How does a nanobody grip a surface that mixes charge with small nonpolar patches? The site on this molybdopterin-binding protein spans an acidic helix, neighboring strands and a loop of mostly nonpolar residues. Covering such a surface displaces water, and any polar group left without a partner carries a cost.

Target sequence: MERDLTIGEAAKALGVSADTLRRWDRDGRLRTVRDGRNRRRVPPDEVERLSTRPRRHETGTPLSARNSFPGVVRSVEVDGVMALVEIEAGPFLVTAAVTRDSVEEMGLAPGKPATARVKATSVMIEEGGRTG

Starting nanobody: QVQLVETGGGLVQAGGSLRLSCAASGSTSSILTMGWFRQAPGKEREFVATITVRYGNTYYADSVKGRFTISRDNGKNMVYLQMHSLKPEDTAIYYCAAFAPLPSRSRITEYYWGQGTQVTVSS

Here is the predicted structure of the unmutated complex.
């Protein structure tokens, strides 16, 4: 972008609402300039700076909820007091080991919407291998 | 070993109401969850609502929340789907379902299905 943007144009470029950008400006988190009619403008280099920065989670999102995978139950296998539940979450199939009581309480059964969650500290990272 | 029979389907005007009933018989003590699914012409069977047997908790598809109510008659093995504010897009065959371990020694839990009851909502 070669010219200063309106708040609306900048919000669209950054993938946020105009109200969000106005709040950032009020908080001193957005650099703005005024045009010849005293209208608020966002320099293109400020849009670039903000688009390359990591975004924080929205307010009220606890760390324990960051790894949430909304999906649909695919299967339930019950063995004594324990159960294995498979949840289809987009392209992924997530397996959870839960109690039988949880299955009975939550009504876990194929076709039911369910969200898999995992603590950040429990996520493991494996080095990626090259395949063709 | 679980048999399910649905009743209460029919033709209704948009905005109208229907109440579906499902009677379960056979080896009903092992049922974990009962509910309703539906299948419109040319579409896959989709989840509508469930109620858990032990705890009585209810769950609904987003498309029916606030319009449909699932309930269960304790001791009679009956489950009901009260439908209000019906729309033409609710037109489908509605299937009663019971989720239970299979009677074999397998750990597999699967649905038992009723034969279905037609609900048609005219505009």
């Amino acid at each position: 972008m070669e010219r200063d943007l309106t708040i609306g144009e900048a919000a669209k470029a950054l993938g946020v609402s105009a109200d969000t950008l106005r709040r950032w400006d009020r908080d001193g988190r957005l650099r703005t300039v005024r045009d010849g009619r005293n209208r608020r403008r966002v320099p293109p280099d400020e849009v670039e700076r903000l688009s390359t920065r990591p975004r924080r989670h929205e307010t009220g999102t606890p760390l324990s909820a960051r790894n949430s995978f909304p999906g649909v139950v695919r299967s339930v296998e019950v063995d004594g007091v324990m159960a294995l539940v498979e949840i289809e979450a987009g392209p992924f199939l997530v397996t959870a080991a839960v109690t039988r009581d949880s299955v009975e309480e939550m009504g876990l059964a194929p076709g039911k919407p369910a969200t898999a969650r995992v603590k950040a500290t429990s996520v493991m990272i494996e080095e990626g291998g090259r395949t063709g | 070993q679980v048999q399910l029979v649905e009743t209460g389907g029919g033709l209704v005007q948009a905005g109208g109401s229907l109440r579906l009933s499902c009677a379960a018989s056979g080896s009903t003590s092992s049922i974990l969850t009962m509910g309703w699914f539906r299948q419109a012409p040319g579409k896959e069977r989709e989840f509508v609502a469930t109620i858990t047997v032990r705890y009585g908790n209810t769950y609904y598809a987003d498309s029916v929340k606030g319009r449909f109510t699932i309930s269960r008659d304790n001791g009679k093995n009956m489950v009901y789907l009260q439908m209000h504010s019906l729309k033409p897009e609710d037109t489908a065959i509605y299937y009663c379902a019971a989720f239970a371990p299979l009677p074999s020694r397998s750990r597999i839990t699967e649905y038992y299905w009723g034969q279905g009851t037609q609900v048609t909502v005219s505009s």

Every structure and outcome here is a computer's prediction, with no lab measurement behind it. Residues are numbered sequentially along each chain, not by an antibody scheme. Swaps are always in the binder, and each design is compared with the baseline, the best design so far.

## Position 102

Which direction does predicted binding move with L102V, in CDR3? Upward, and this design becomes the baseline. The starting nanobody has no reliable placement on the target, and the new V102 makes no consistent contact, so contacts do not explain the gain.

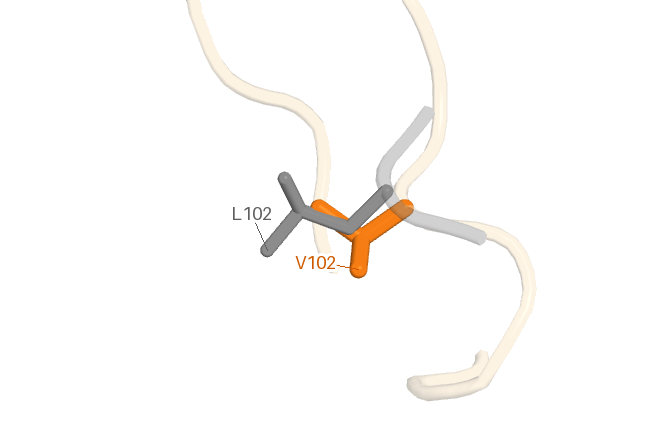
L102V has no target residue near enough to draw; close-ups show old side chains in gray, new ones in orange and target residues in blue. Here and below, any dashes link polar atoms that lie close in one sampled model; the text counts only contacts that most of the models share.

## Position 33

Would T33Q, in CDR1, cost the binder some predicted binding? Yes, and the swap is dropped. T33 only grazes the target's G107, and with glutamine the binder has no dependable pose. A longer polar side chain may be hard to fit against this loop.

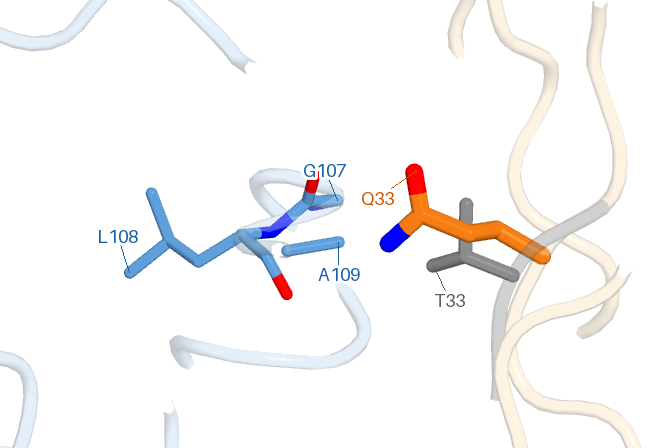
T33Q beside target G107, L108 and A109.

## Position 99

Is modelled binding enhanced by F99E, in CDR3? No, it is greatly diminished, and the baseline stands. F99 rests on the target's V76, A109 and P110, while the variant cannot be placed with confidence. Burying a carboxylate on this nonpolar patch probably strips away its water with nothing in return.

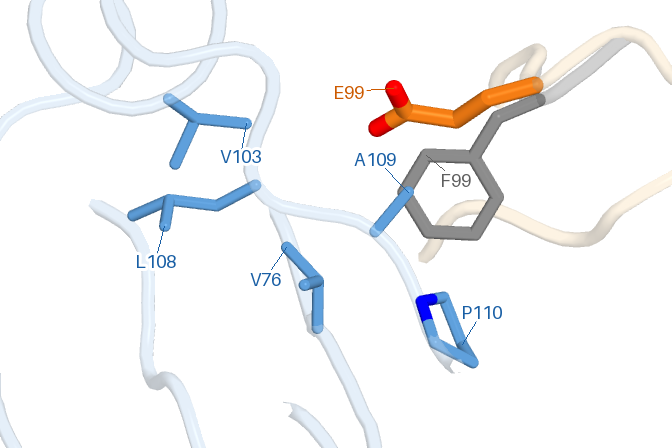
F99E, overlaid on the earlier pose, with target V76, A109 and P110.

## Position 111

Does Y111D, in CDR3, hurt or help predicted binding? It hurts badly and is discarded. The binder's Y111 lies against target A109 and P110 and hydrogen-bonds to the P110 backbone. With aspartate the pose becomes uncertain, plausibly because a short, charged side chain cannot cover these nonpolar residues.

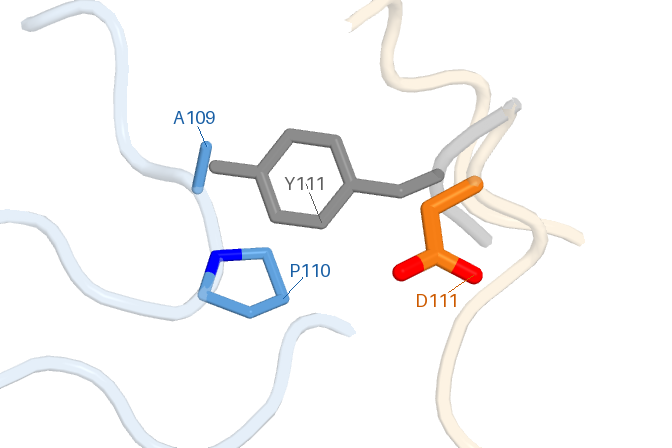
Y111D next to target A109 and P110.

## Position 107

Does R107W, in CDR3, weaken or strengthen the modelled association? It weakens it, so arginine stays. The binder's R107 lies against the target's D79 and forms a salt bridge with it. Tryptophan offers bulk without positive charge, which may be why no reliable pose emerges.

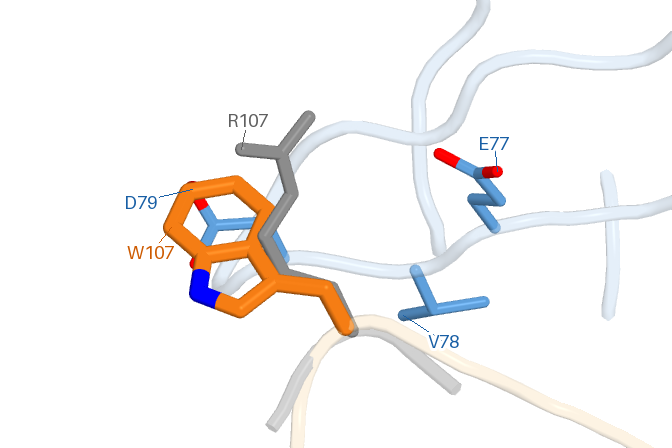
R107W near target E77, V78 and D79.

## Positions 32 and 107

Where does predicted binding go with L32K+R107Q? Steeply down, and neither swap is kept. In the baseline, CDR1's L32 leans on target E104 while R107 pairs with target D79. The variant has no trustworthy pose. Glutamine cannot supply the salt bridge, but the lysine may share the blame, even with an acid nearby.

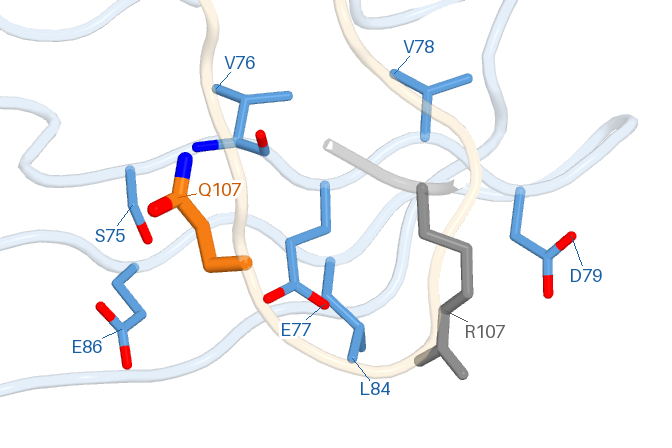
R107Q, overlaid on the earlier pose, with target E77, V78 and D79.

## Position 111 with methionine

Is it true that Y111M would cost the binder predicted binding? No, it gains a great deal, and this becomes the baseline. The binder's M111 keeps contact with target P110 but gives up tyrosine's backbone hydrogen bond and its contact with A109. Framework residue F47 also leaves the target's G111. Those losses do not explain a gain, though a flexible nonpolar chain may fit the proline more comfortably than a rigid ring.

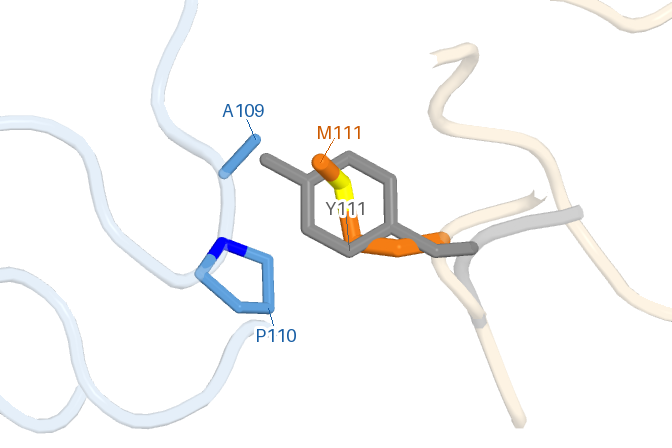
Y111M beside target A109 and P110.

## Positions 59 and 109

Does Y59F+T109R enhance computed binding? No, it falls sharply, and the baseline holds. In CDR2, F59 still touches target M106 and K112 but lacks the hydroxyl that bonded to the E105 backbone. In CDR3, R109 still touches target V78 but loses threonine's hydrogen bond to the V76 backbone. The binder's Y55 also stops packing against target D101. The lost backbone bonds could matter, but the two swaps cannot be judged separately.

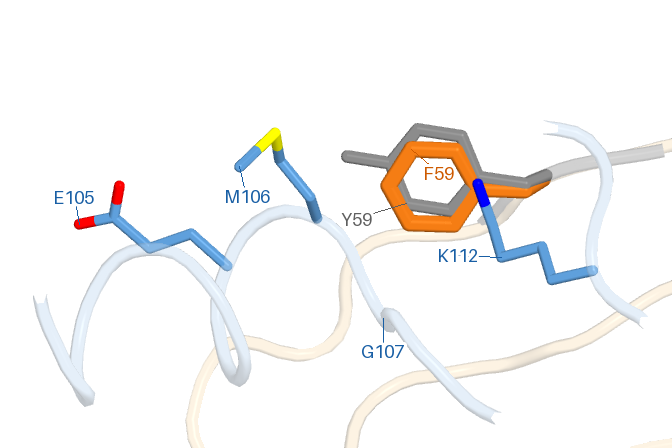
Y59F among target E105, M106, G107 and K112.

## Positions 55 and 107

Does Y55H+R107E help or hurt modelled binding? It hurts greatly, and both swaps are set aside. In CDR2, H55 keeps tyrosine's hydrogen bond to target D101 and its contacts with E104 and E105, but no longer packs against D101. E107 loses the salt bridge to target D79 and merely brushes E77 and V78. Repulsion from that acidic strand is a likely contributor, though histidine's share is unknown.

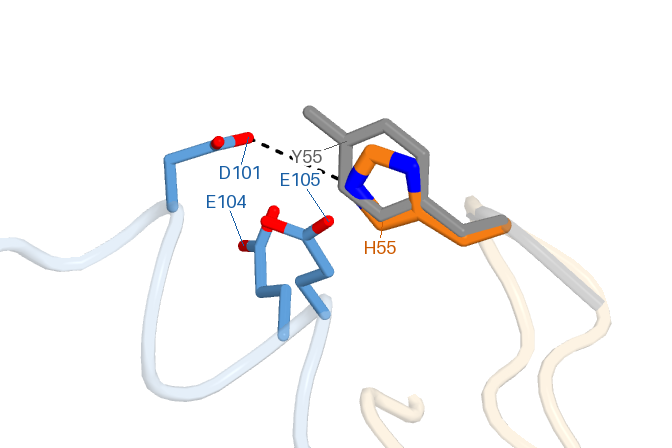
Y55H facing target D101, E104 and E105.

## Positions 52 and 107

Is the predicted association stronger or weaker with T52D+R107S? Much weaker, so the baseline is unchanged. CDR2's T52 sits against target E104, so aspartate would bring like charges together, while serine removes R107's pairing with target D79. Either could explain why the variant finds no convincing pose.

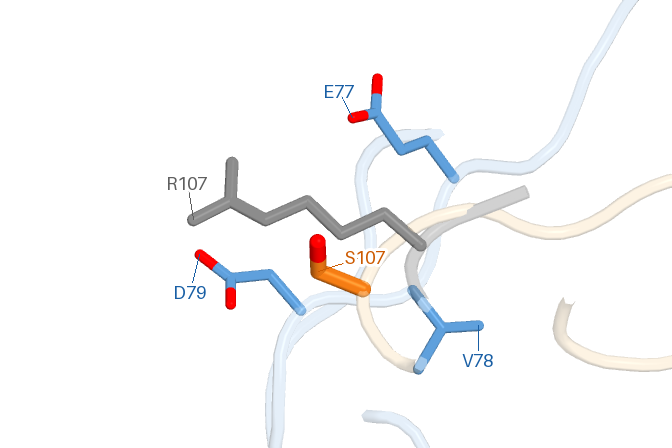
R107S alongside target E77, V78 and D79.

## Position 32

Which way does L32Y move predicted binding? Nowhere; it stays about flat, and leucine is retained. Tyrosine preserves the contact with target E104 and also reaches V78. The position seems to have room for a ring, but the added contact brings no clear benefit.

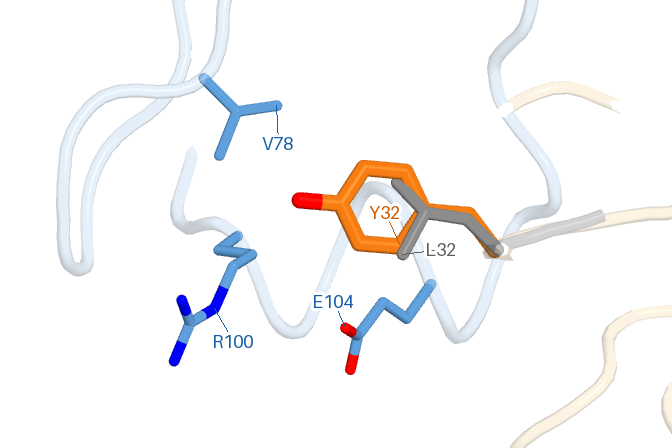
L32Y with target V78, R100 and E104.

## Position 99 with leucine

Would F99L sacrifice some modelled binding? Yes, and it is not adopted. The binder's L99 still touches target V76 and A109 but no longer reaches P110. Nonpolar character alone seems insufficient, and a flat ring may span this patch better.

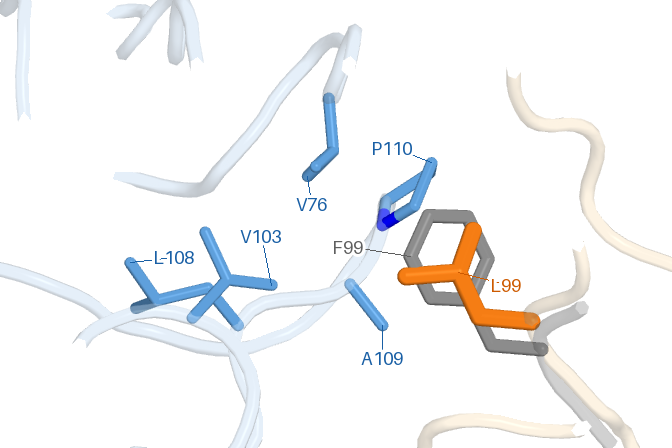
F99L against target V76, A109 and P110.

## Position 54

Is predicted binding enhanced by R54E, in CDR2? No, it is heavily diminished, and arginine remains. The binder's R54 forms salt bridges with D101 and E104 on the target's helix. Reversing the charge presumably turns attraction into repulsion, and the binder no longer has a well-defined pose.

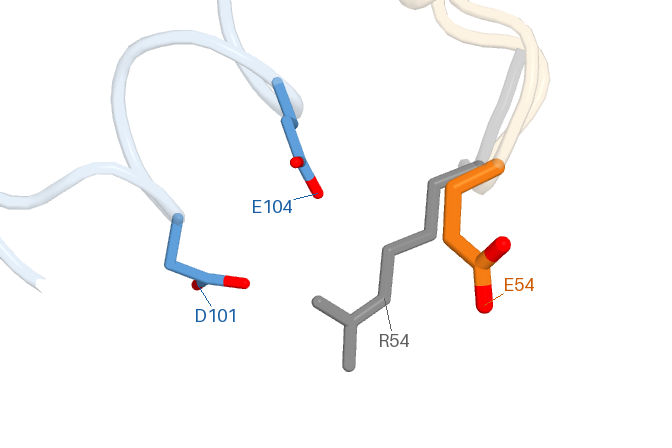
R54E, overlaid on the earlier pose, with target D101 and E104.

## Positions 59 and 99

Does Y59T+F99H hurt or help computed binding? It helps, and both swaps enter the baseline. T59 gives up tyrosine's contact with target M106 and its bond to the E105 backbone, but stays against K112 and now hydrogen-bonds to it. H99 keeps phenylalanine's contacts with target V76, A109 and P110 and adds a hydrogen bond to the L108 backbone.

Elsewhere, the binder's T33 settles against target G107, its T50 bonds to target K112, and its R107 forms a backbone-to-backbone hydrogen bond with target V78. The smaller side chains may allow a closer fit, but neither swap can take the credit alone.

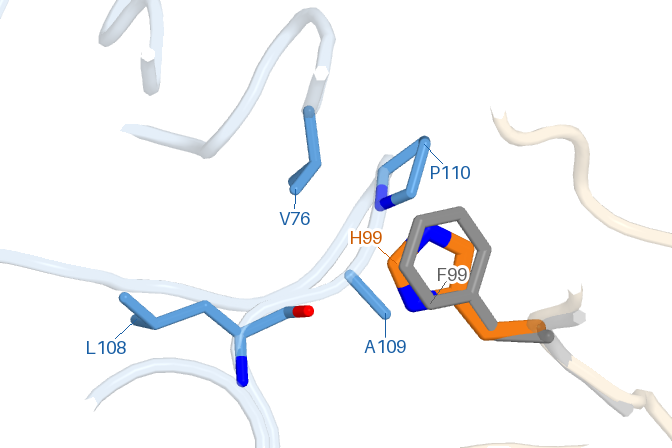
F99H with target V76, L108, A109 and P110.

## Positions 33 and 101

Does T33I+P101S weaken or strengthen the predicted association? It weakens it greatly, and the baseline stays. I33 keeps the contact with target G107 and adds L108, while the binder's R107 gains packing against target V78. In CDR3, P101 barely reaches target R100, and serine has no lasting contact. These changes explain little of the drop. Losing proline may loosen the loop, or isoleucine may crowd the target.

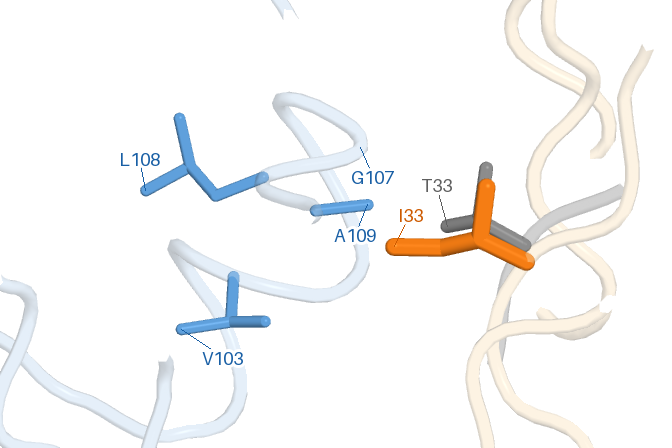
T33I near target G107, L108 and A109.

## Position 54 with lysine

In which direction does R54K shift modelled binding? Neither; it is about level, so arginine stays. In this baseline R54 pairs with target E104, while lysine pairs with both D101 and E104 and packs against the latter. Set beside R54E, this suggests that positive charge matters more than which side chain carries it.

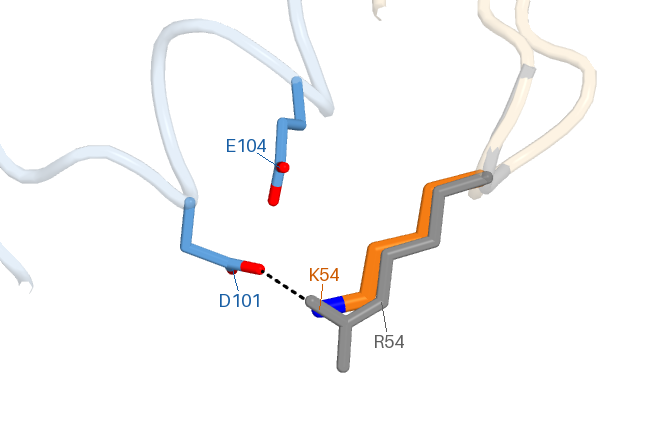
R54K facing target D101 and E104.

## Position 111 with tyrosine

Would M111Y cost the current baseline any predicted binding? Yes, a great deal, and methionine is kept. Tyrosine adds target A109 and the P110 backbone hydrogen bond to the P110 contact. However, the binder's T33 loses target G107, and its F47 and T50 both lose target K112. The ring may secure its local contacts by shifting the rest of the binder.

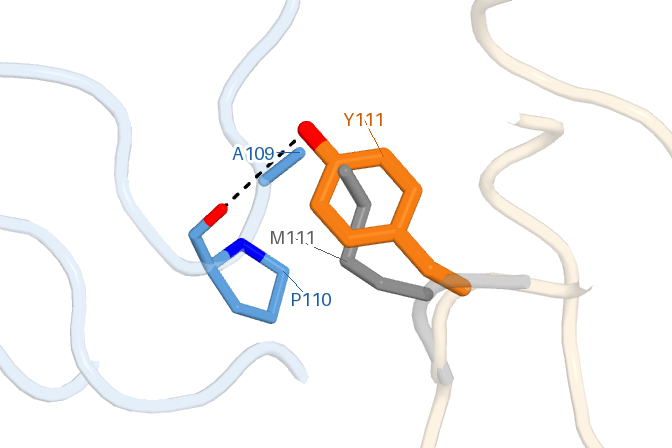
M111Y beside target A109 and P110.

## Position 59 with position 99

Is computed binding enhanced by T59Y+H99D? No, it drops steeply, and neither swap is carried forward. The baseline has T59 bonded to target K112 and H99 spread over the target's nonpolar patch, bonded to the L108 backbone. The variant has no credible pose. Aspartate is the likelier culprit, since F99E also fares badly and earlier baselines accommodate Y59, but this design does not isolate it.

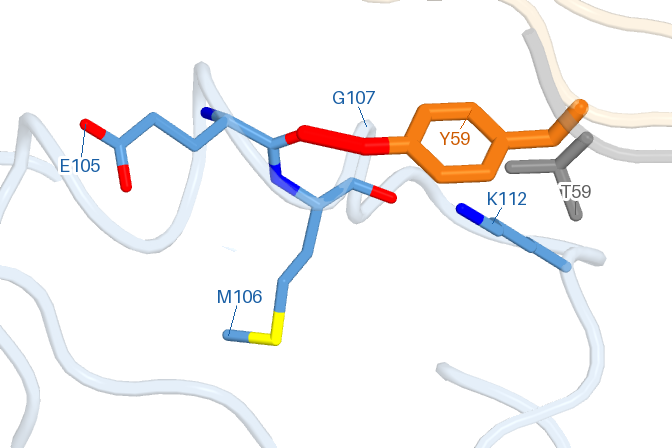
T59Y among target E105, M106, G107 and K112.

## What the predictions favor

The best design overall carries L102V+Y111M+Y59T+F99H. Its interface is modelled with confidence, and its predicted binding is far better than the starting nanobody's.

Final nanobody: QVQLVETGGGLVQAGGSLRLSCAASGSTSSILTMGWFRQAPGKEREFVATITVRYGNTTYADSVKGRFTISRDNGKNMVYLQMHSLKPEDTAIYYCAAHAPVPSRSRITEMYWGQGTQVTVSS

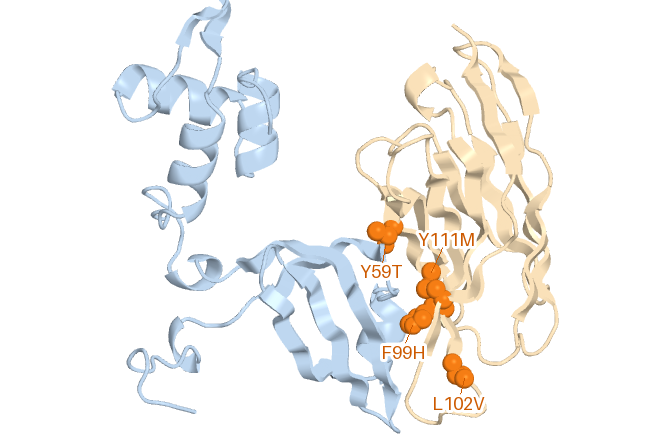
The final complex, with the target pale blue, the binder pale orange and side chains that differ from the start as orange spheres.

At the target's acidic helix, the predictions favor a positive side chain at binder position 54, either arginine or lysine. Around it, the binder's Y55 bonds to target D101, N57 bonds to the E105 backbone, and T52 and L32 rest on E104. Position 32 also accepts tyrosine.

On the target's V76, A109 and P110 patch, they favor a ring at binder position 99 and flexible methionine at 111. The best combination pairs H99, which bonds to the target backbone, with small, polar T59, which joins T50 in bonding to target K112. Framework residues F37 and F47 cover the target's G111 to P113 stretch.

Along the target's V76 to D79 strand, the binder's R107, I108 and T109 supply packing, with hydrogen bonds from R107 and T109 to the target backbone. Every design replacing R107 fares worse, although in the final model it packs against D79 without the earlier salt bridge. Threonine at binder position 33 and valine at 102 are also favored, the latter for no evident reason.

The predictions argue against acidic side chains facing the target's acids or its nonpolar patch, and against glutamine at binder position 33, leucine at 99 and tyrosine at 111. An added local contact is no guarantee of better predicted binding, especially when contacts elsewhere are lost.